Antibody edits against an RNA polymerase alpha subunit C-terminal domain-containing protein

The target is an RNA polymerase alpha subunit C-terminal domain-containing protein, possibly just one domain of it.

Target sequence: MRATLTREELFLLRTPVGNLPASRKLRRGCAQMGFRTLQEIMELGWGKLIHQQGFTYRWMNELTALLEQYQLLHLLQANPSADYR

The binder is an antibody Fv, starting from: VH: DVQLQESGPSLVKPSQTLSLTCSVTGDSITRDSWSWIRKFPGNRLEYMGYVNPFGSARYNPSLKSRISITRDTSKNQYYLDLNSVTTEDTATYYCANLRRDYWGQGTLVTVSA VL: DIVLTQSPATLSVTPGNSVSLSCRASQSVINLLHWYQQKSHESPRLLIKYASTRLSGIPSRFSGSGSGTDFTLSINSVETEDFGMYFCQQLYSVHRTFGGGTKLEIK

The two are predicted to dock like this:
């Protein structure tokens, strides 16, 4: 089943991407695709994310680098929306 | 120049707890994730788990409740505890920052009666 | 868990020849697949990240390709320093997993 998130992890996911230590490419792609927070991205998961208008692998590499720093990459394969409400 | 160094016993008896320390120099462990990996005889690698910047850890399901990964940011160290070991836990243990490709040299731990 | 199957298990090659190493995932990992080299008595070294991005300092004779479930590491004109173990690693799931490895050895 999906891992339980800590309060700090939830806060990170709900923080606007503009206020995170995100690369310029990550911020720009999020804005172009209409994502304000990492939580919105996680609610789609990989299956829907890779089909979003404006998706590129270069943007995805920046997303995974940030998520790798916090080891939260697995959230994209789960259904985290029950934990984010 | 970031360096990681594993330390701990080289021999552990079955049913005991294997405890290792990773000492990190040249960078703070506080704002990144830090992992433990082991290599079995026969060259198979296993990812064991990590501790993240918030001090939270997640583990390979195959290790279930036997494993604990913790850190002490004041000492710039993080730790592996593996409970109830058997001879199948004999391996070379590495600490690593996988994102930055920083690895310790590895430490062989033999589990033998 | 996502199983990574590497083939062949052992690959014997004369220096100067080119080789391809295969990694197949039990389900799609998109491009979240890394390639590591590990020589005897050394720690692993990352060669290729995200299927095709070669790290700085890695010789241009190494290249990676593929996405989804089928991935290839290519080494053009193998040199004697290239012999050793090669592992693929996925970072798609909750925890990373490694393939069983390919041993590259002198023919």
């Amino acid at each position: 089943m999906r891992a339980t998130l800590t309060r700090e992890e939830l806060f990170l996911l709900r923080t606007p991407v503009g206020n995170l230590p995100a690369s310029r490419k990550l911020r720009r792609g999020c804005a172009q695709m209409g994502f304000r927070t990492l939580q919105e991205i996680m609610e789609l998961g990989w299956g829907k994310l890779i089909h979003q208008q404006g998706f590129t692998y270069r943007w995805m590499n920046e997303l995974t680098a940030l998520l790798e720093q916090y080891q939260l990459l697995h959230l994209l394969q789960a259904n985290p929306s029950a934990d984010y409400r | 120049d970031v360096q990681l160094q594993e330390s701990g016993p080289s021999l552990v008896k079955p049913s005991q707890t294997l405890s290792l320390t990773c000492s990190v120099t040249g960078d703070s462990i506080t704002r990144d994730s830090w992992s433990w990996i082991r290599k079995f005889p026969g060259n198979r690698l296993e990812y064991m788990g990590y501790v993240n910047p918030f001090g939270s850890a997640r583990y390979n399901p195959s290790l279930k409740s036997r494993i604990s990964i913790t850190r002490d940011t004041s000492k710039n160290q993080y730790y592996l505890d593996l409970n109830s070991v058997t001879t199948e836990d004999t391996a070379t243990y590495y600490c690593a920052n996988l994102r930055r490709d920083y690895w310790g040299q590895g430490t062989l731990v033999t589990v033998s009666a | 868990d996502i199983v990574l199957t590497q083939s062949p298990a052992t690959l014997s090659v004369t220096p100067g020849n080119s080789v391809s190493l295969s990694c197949r995932a039990s389900q799609s990992v998109i491009n979240l697949l890394h390639w590591y080299q590990q020589k005897s008595h050394e720690s692993p070294r990352l060669l290729i990240k995200y299927a095709s991005t070669r790290l700085s300092g890695i010789p241009s004779r190494f290249s990676g390709s593929g996405s989804g479930t089928d991935f290839t590491l290519s080494i053009n004109s193998v040199e004697t320093e290239d012999f050793g173990m090669y592992f693929c690693q996925q970072l798609y799931s909750v925890h990373r997993t490694f393939g069983g490895g390919t041993k590259l050895e002198i023919k």

The site is mostly helical, with acidic E8, E9 and E68, polar Q69 and Q71, and hydrophobic L12, W46, Y70 and L73. Binder residues are marked VH or VL, and unmarked ones belong to the target. Numbering runs sequentially along each chain. All structures and binding effects are computed estimates awaiting experimental confirmation.

Round 1. VH S35 grazes Q71, while VH R58 salt-bridges E9 and hydrogen-bonds to the T4 backbone. Would S to H at VH position 35, with R to H at VH position 58, likely compromise the binder's hold? Result: Yes, the predicted hold is weaker. No reliable pose emerges. Histidine is shorter than arginine and mostly neutral, so it may lose E9, though either edit could be responsible.

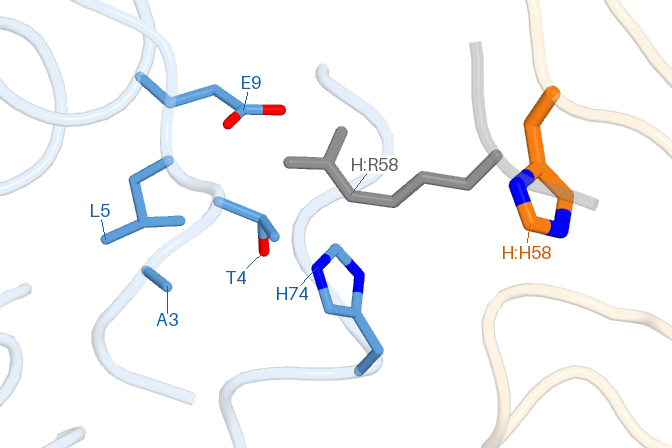
R to H at VH position 58 near target T4 and E9, with the old side chain gray, the new one orange and target residues blue. These views use one predicted model apiece and draw its polar contacts as dashes; the text counts only contacts that most of the models share.

Round 2. VL L32 rests against W46 and L73. Is L to I at VL position 32 likely to strengthen binding? Result: No, predicted binding is far weaker. The binder cannot be placed with confidence. Isoleucine is also hydrophobic but branches nearer the backbone, suggesting that shape matters here.

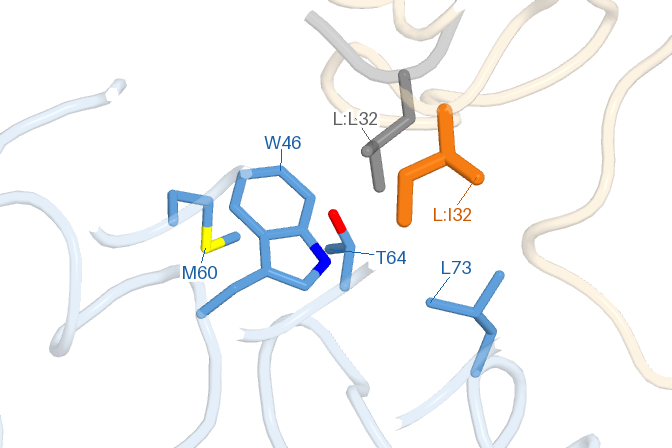
L to I at VL position 32, with target W46 and L73.

Round 3. VL N31 only brushes Y57 and M60, and VL L32 meets W46 and L73. Does N to W at VL position 31, with L to S at VL position 32, leave the target more firmly bound? Result: No, much less firmly in the prediction. The pose is uncertain. Serine may give up hydrophobic contact, or tryptophan may crowd its neighbours.

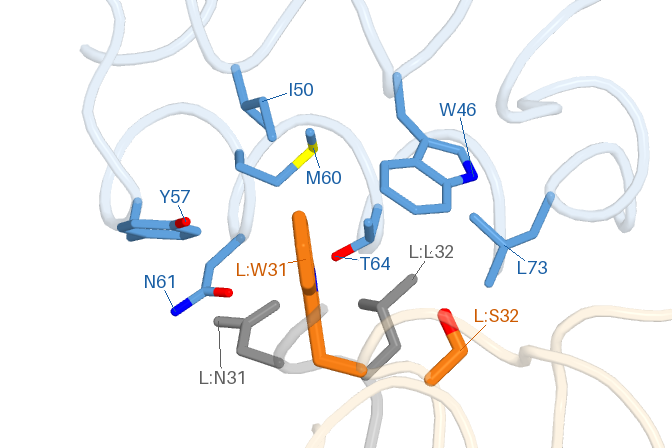
N to W at VL position 31 and L to S at VL position 32, with target W46, Y57, M60 and L73.

Round 4. VH N52 hydrogen-bonds to E9, and VL Y92 lies against W46 and Q77. Would N to V at VH position 52, with Y to L at VL position 92, likely loosen the hold? Result: Yes, the modelled hold is much looser. No dependable pose appears. A hydrogen bond donor and an aromatic ring go together, so neither can be singled out.

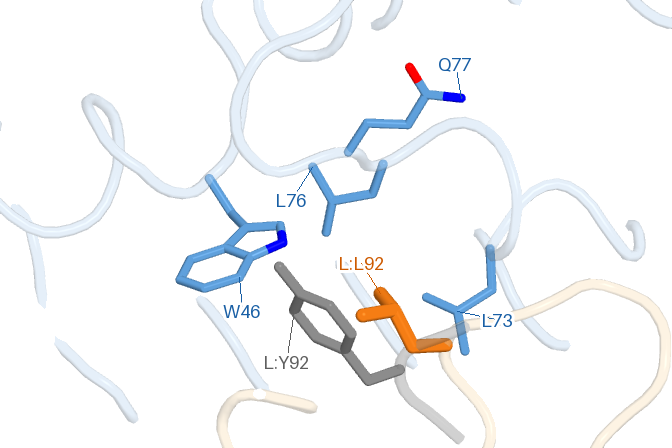
Y to L at VL position 92, with target W46 and Q77.

Round 5. VH N52 bonds to E9, and VH R99 lies along E68 and Q69. Is N to M at VH position 52, with R to H at VH position 99, likely to strengthen binding? Result: Yes, predicted binding improves, and both edits carry forward. VH M52 nestles against E8 and E9, while VH H99 keeps the old contacts. VH F54 trades E9 and Y70 for F11, and VH F54 and VH S56 gain hydrogen bonds to E8. Flexible methionine may help this loop settle, but neither edit is isolated.

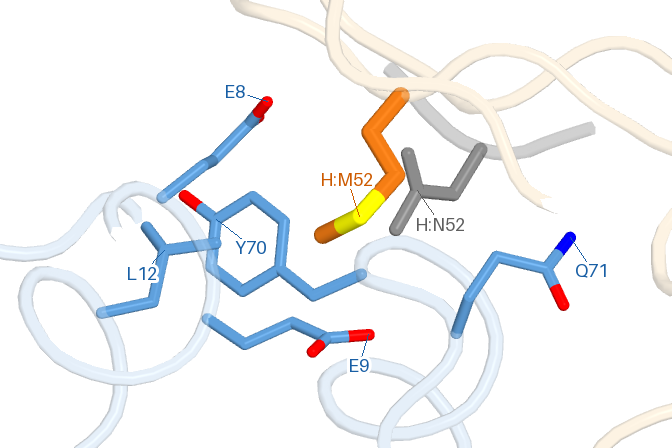
N to M at VH position 52, with target E8 and E9.

Round 6. VH G55 skims E8, and VH H99 contacts E68 and Q69. Does G to A at VH position 55, with H to Q at VH position 99, bind the target more firmly? Result: No, far less firmly by the computation. The placement is unreliable. The loop may need glycine's backbone freedom, or the histidine ring may fit better than glutamine.

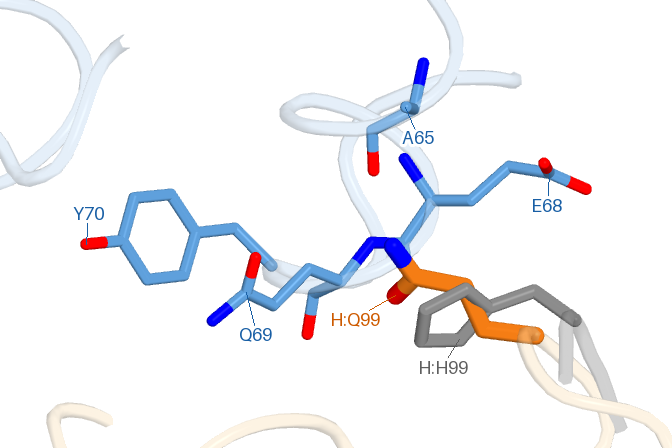
H to Q at VH position 99, laid onto the earlier design's pose, with target E68 and Q69.

Round 7. VH D32 touches Q69. Would D to L at VH position 32 likely compromise the hold? Result: Yes, the predicted hold suffers greatly. No trustworthy pose is found. Leucine may suit this polar spot poorly, or aspartate may support the loop's shape.

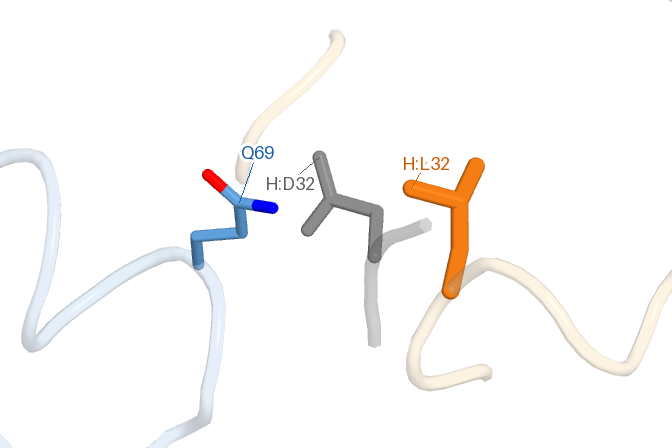
D to L at VH position 32, with target Q69.

Round 8. VL H34 scarcely reaches E68. Is H to K at VL position 34 likely to strengthen binding? Result: Yes, predicted binding is stronger, and the edit joins the running best. VL K34 forms a salt bridge with E68, and VL Y50 gains contact with T64, although VH R31 loses its bond to Q69. Lysine's reach and positive charge probably explain the gain.

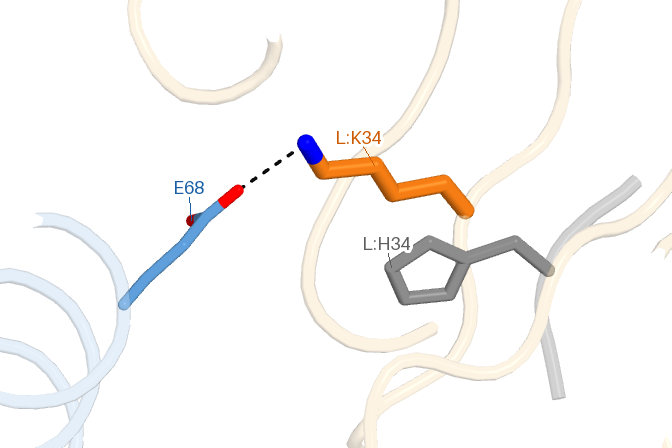
H to K at VL position 34, with target E68.

Round 9. VH H99 sits against E68 and Q69, and VL K34 pairs with E68. Does H to R at VH position 99, with K to H at VL position 34, bind the target more firmly? Result: No, the predicted hold is far weaker. The pose is unresolved. This variant is the starting design plus VH M52, so methionine alone seems insufficient to secure the interface.

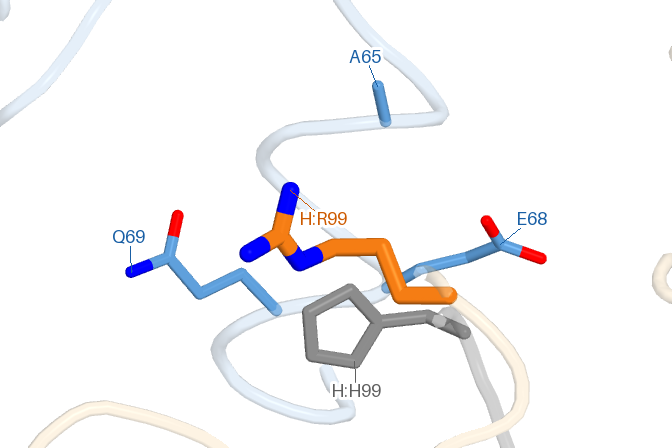
H to R at VH position 99, with target E68 and Q69.

Round 10. VH S33 hydrogen-bonds to the Q69 backbone and touches Q71. Would S to Y at VH position 33 likely compromise the hold? Result: Yes, severely in the model. No convincing pose results. The large ring may lack room among its present neighbours.

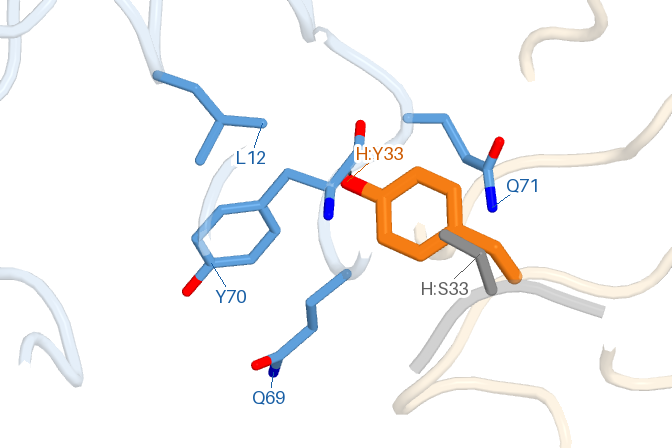
S to Y at VH position 33, with target Q69, Y70 and Q71.

Round 11. VL R96, initially paired with E68, now hydrogen-bonds to Q71. Is R to N at VL position 96 likely to strengthen binding? Result: Yes, predicted binding improves, and the edit stays. VL N96 has no lasting target contact, but VH G55 gains a backbone bond to E8 and VH R58 reaches H74. The benefit looks indirect, perhaps from removing bulk or a surplus positive charge near VL K34.

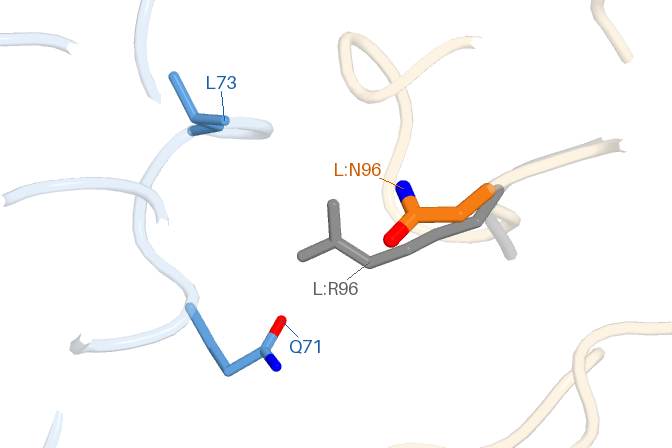
R to N at VL position 96, with target Q71 and L73.

Round 12. VH S33 still contacts the Q69 backbone and Q71. With VL N96 present, does S to Y at VH position 33 bind the target more firmly? Result: No, much less firmly in the prediction. VH Y33 spreads over Q69, Y70 and Q71 but loses the hydrogen bond. VH P53 leaves Y70, and both contacts gained in round 11 disappear. The ring seems to fit only by displacing its neighbours.

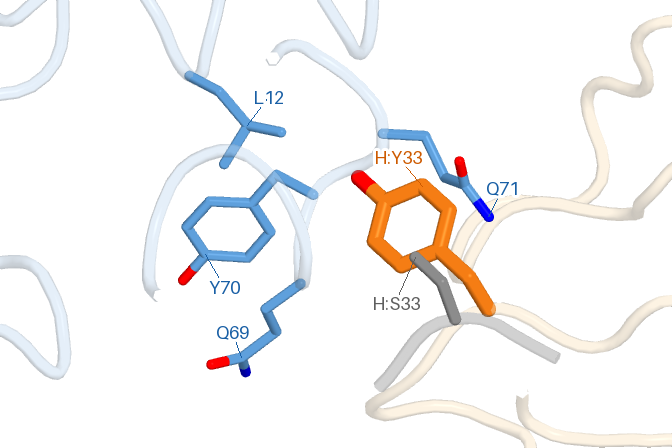
S to Y at VH position 33, with target Q69, Y70 and Q71.

Round 13. VH Y50 rests on Q71, while VH F54 touches F11 and E8 and bonds to E8 through its backbone. Would Y to Q at VH position 50, with F to L at VH position 54, likely compromise the hold? Result: Yes, the computed hold is far weaker. VH Q50 adds a hydrogen bond to Q71 and VH L54 adds L12, but VH M52 leaves E8 and E9, and VH G55 loses its bond to E8. Losing either ring may unsettle the loop, though the contacts do not clearly explain so large a drop.

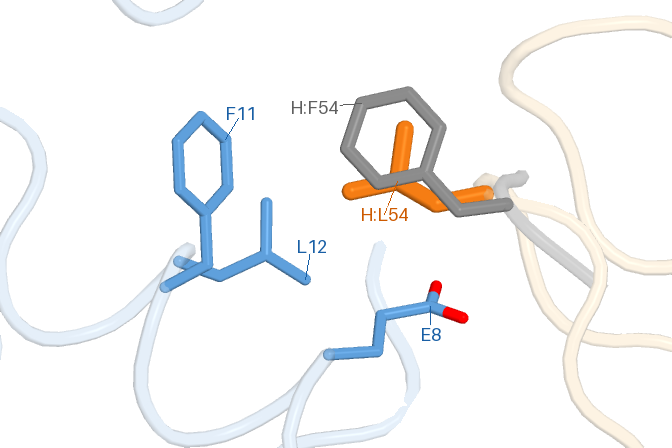
F to L at VH position 54, with target E8, F11 and L12.

Round 14. VL N31 now hydrogen-bonds to N61. Is N to L at VL position 31 likely to strengthen binding? Result: No, it is predicted to be about neutral, and is not kept. VL L31 leans on Y57 instead, apparently an even trade of polar for hydrophobic contact.

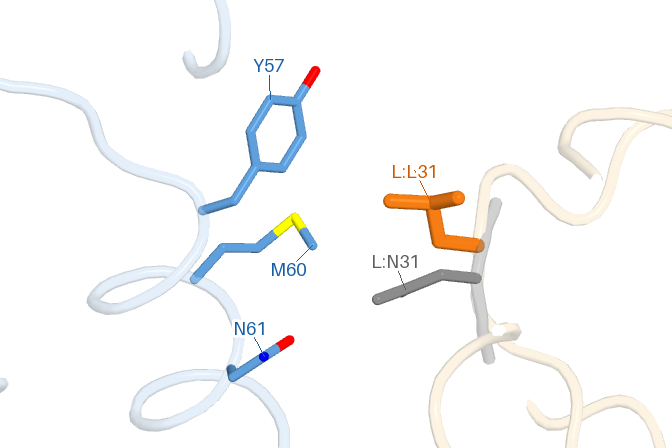
N to L at VL position 31, with target Y57 and N61.

Round 15. VH S33 bonds to the Q69 backbone, and both it and VH Y50 touch Q71. Does S to Y at VH position 33, with Y to N at VH position 50, bind the target more firmly? Result: Yes, more firmly in the prediction, and both edits carry forward. VH Y33 hydrogen-bonds to E68 and covers E68, Q69 and Q71. VH N50 hardly meets Q71, which VH R58 now hydrogen-bonds. VH F54 gains L12 but loses its bond to E8, and VH M52 leaves E8 and E9. Only VH N50 separates this variant from round 12, so the smaller neighbour probably makes room for the new ring.

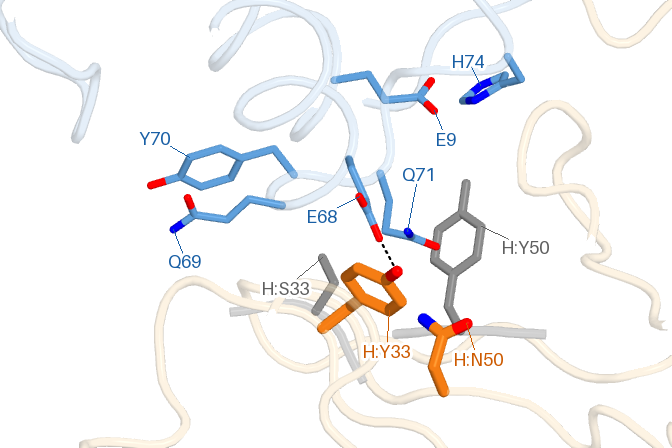
S to Y at VH position 33 and Y to N at VH position 50, with target E68, Q69 and Q71.

Round 16. VL L32 contacts L73, and VL K34 salt-bridges E68. Would L to V at VL position 32, with K to R at VL position 34, likely compromise the hold? Result: Yes, the predicted hold weakens sharply. Both contacts survive, but VL Y50 loses its bond to E68, VL T53 loses its bond to N61, and VL L91 leaves L73. Shorter valine or bulkier arginine may shift the surrounding VL loops.

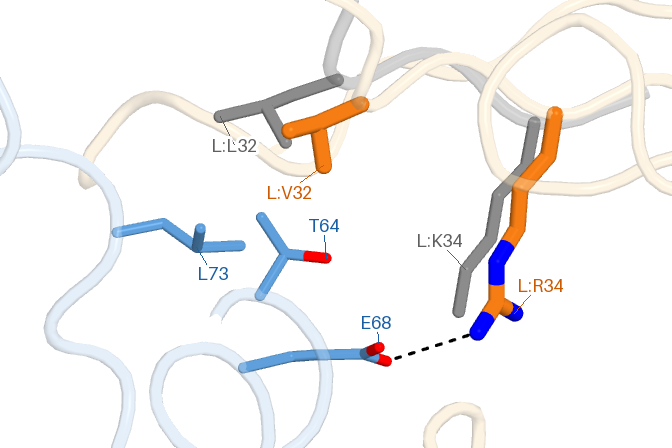
L to V at VL position 32 and K to R at VL position 34, with target E68 and L73.

The overall best is the round 15 design, with VH Y33, N50, M52 and H99 and VL K34 and N96. It has a confidently modelled interface and is predicted to bind far better than the start.

Final sequence: VH: DVQLQESGPSLVKPSQTLSLTCSVTGDSITRDYWSWIRKFPGNRLEYMGNVMPFGSARYNPSLKSRISITRDTSKNQYYLDLNSVTTEDTATYYCANLHRDYWGQGTLVTVSA VL: DIVLTQSPATLSVTPGNSVSLSCRASQSVINLLKWYQQKSHESPRLLIKYASTRLSGIPSRFSGSGSGTDFTLSINSVETEDFGMYFCQQLYSVHNTFGGGTKLEIK

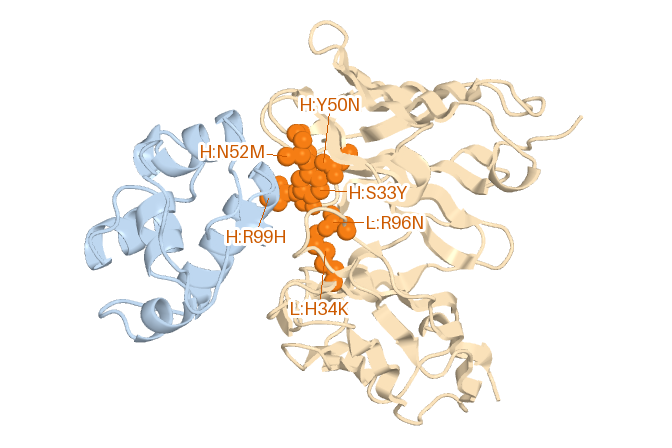
The final complex, with the target pale blue, the binder pale orange and side chains that differ from the start as orange spheres.

What does this target want? The predictions favor surrounding E68 with a positive lysine at VL position 34 and hydrogen-bonding tyrosines at VL position 50 and VH position 33, the latter paired with a smaller asparagine at VH position 50. They favor hydrophobic cover for W46, L73 and H74, supplied by VL I30, L32, L91, Y92 and V94. Elsewhere, the best model places the VH H99 ring against E68 and Q69, the VH F54 ring against E8 and L12, and VH M52 against Q71, while the long, charged VH R58 reaches E9 and Q71.

The predictions also favor asparagine over arginine at VL position 96 once VL K34 is present, and tolerate asparagine or leucine at VL position 31. They argue against replacing VL L32, even with isoleucine, against leucine at VH position 32, and against tyrosines at both VH positions 33 and 50.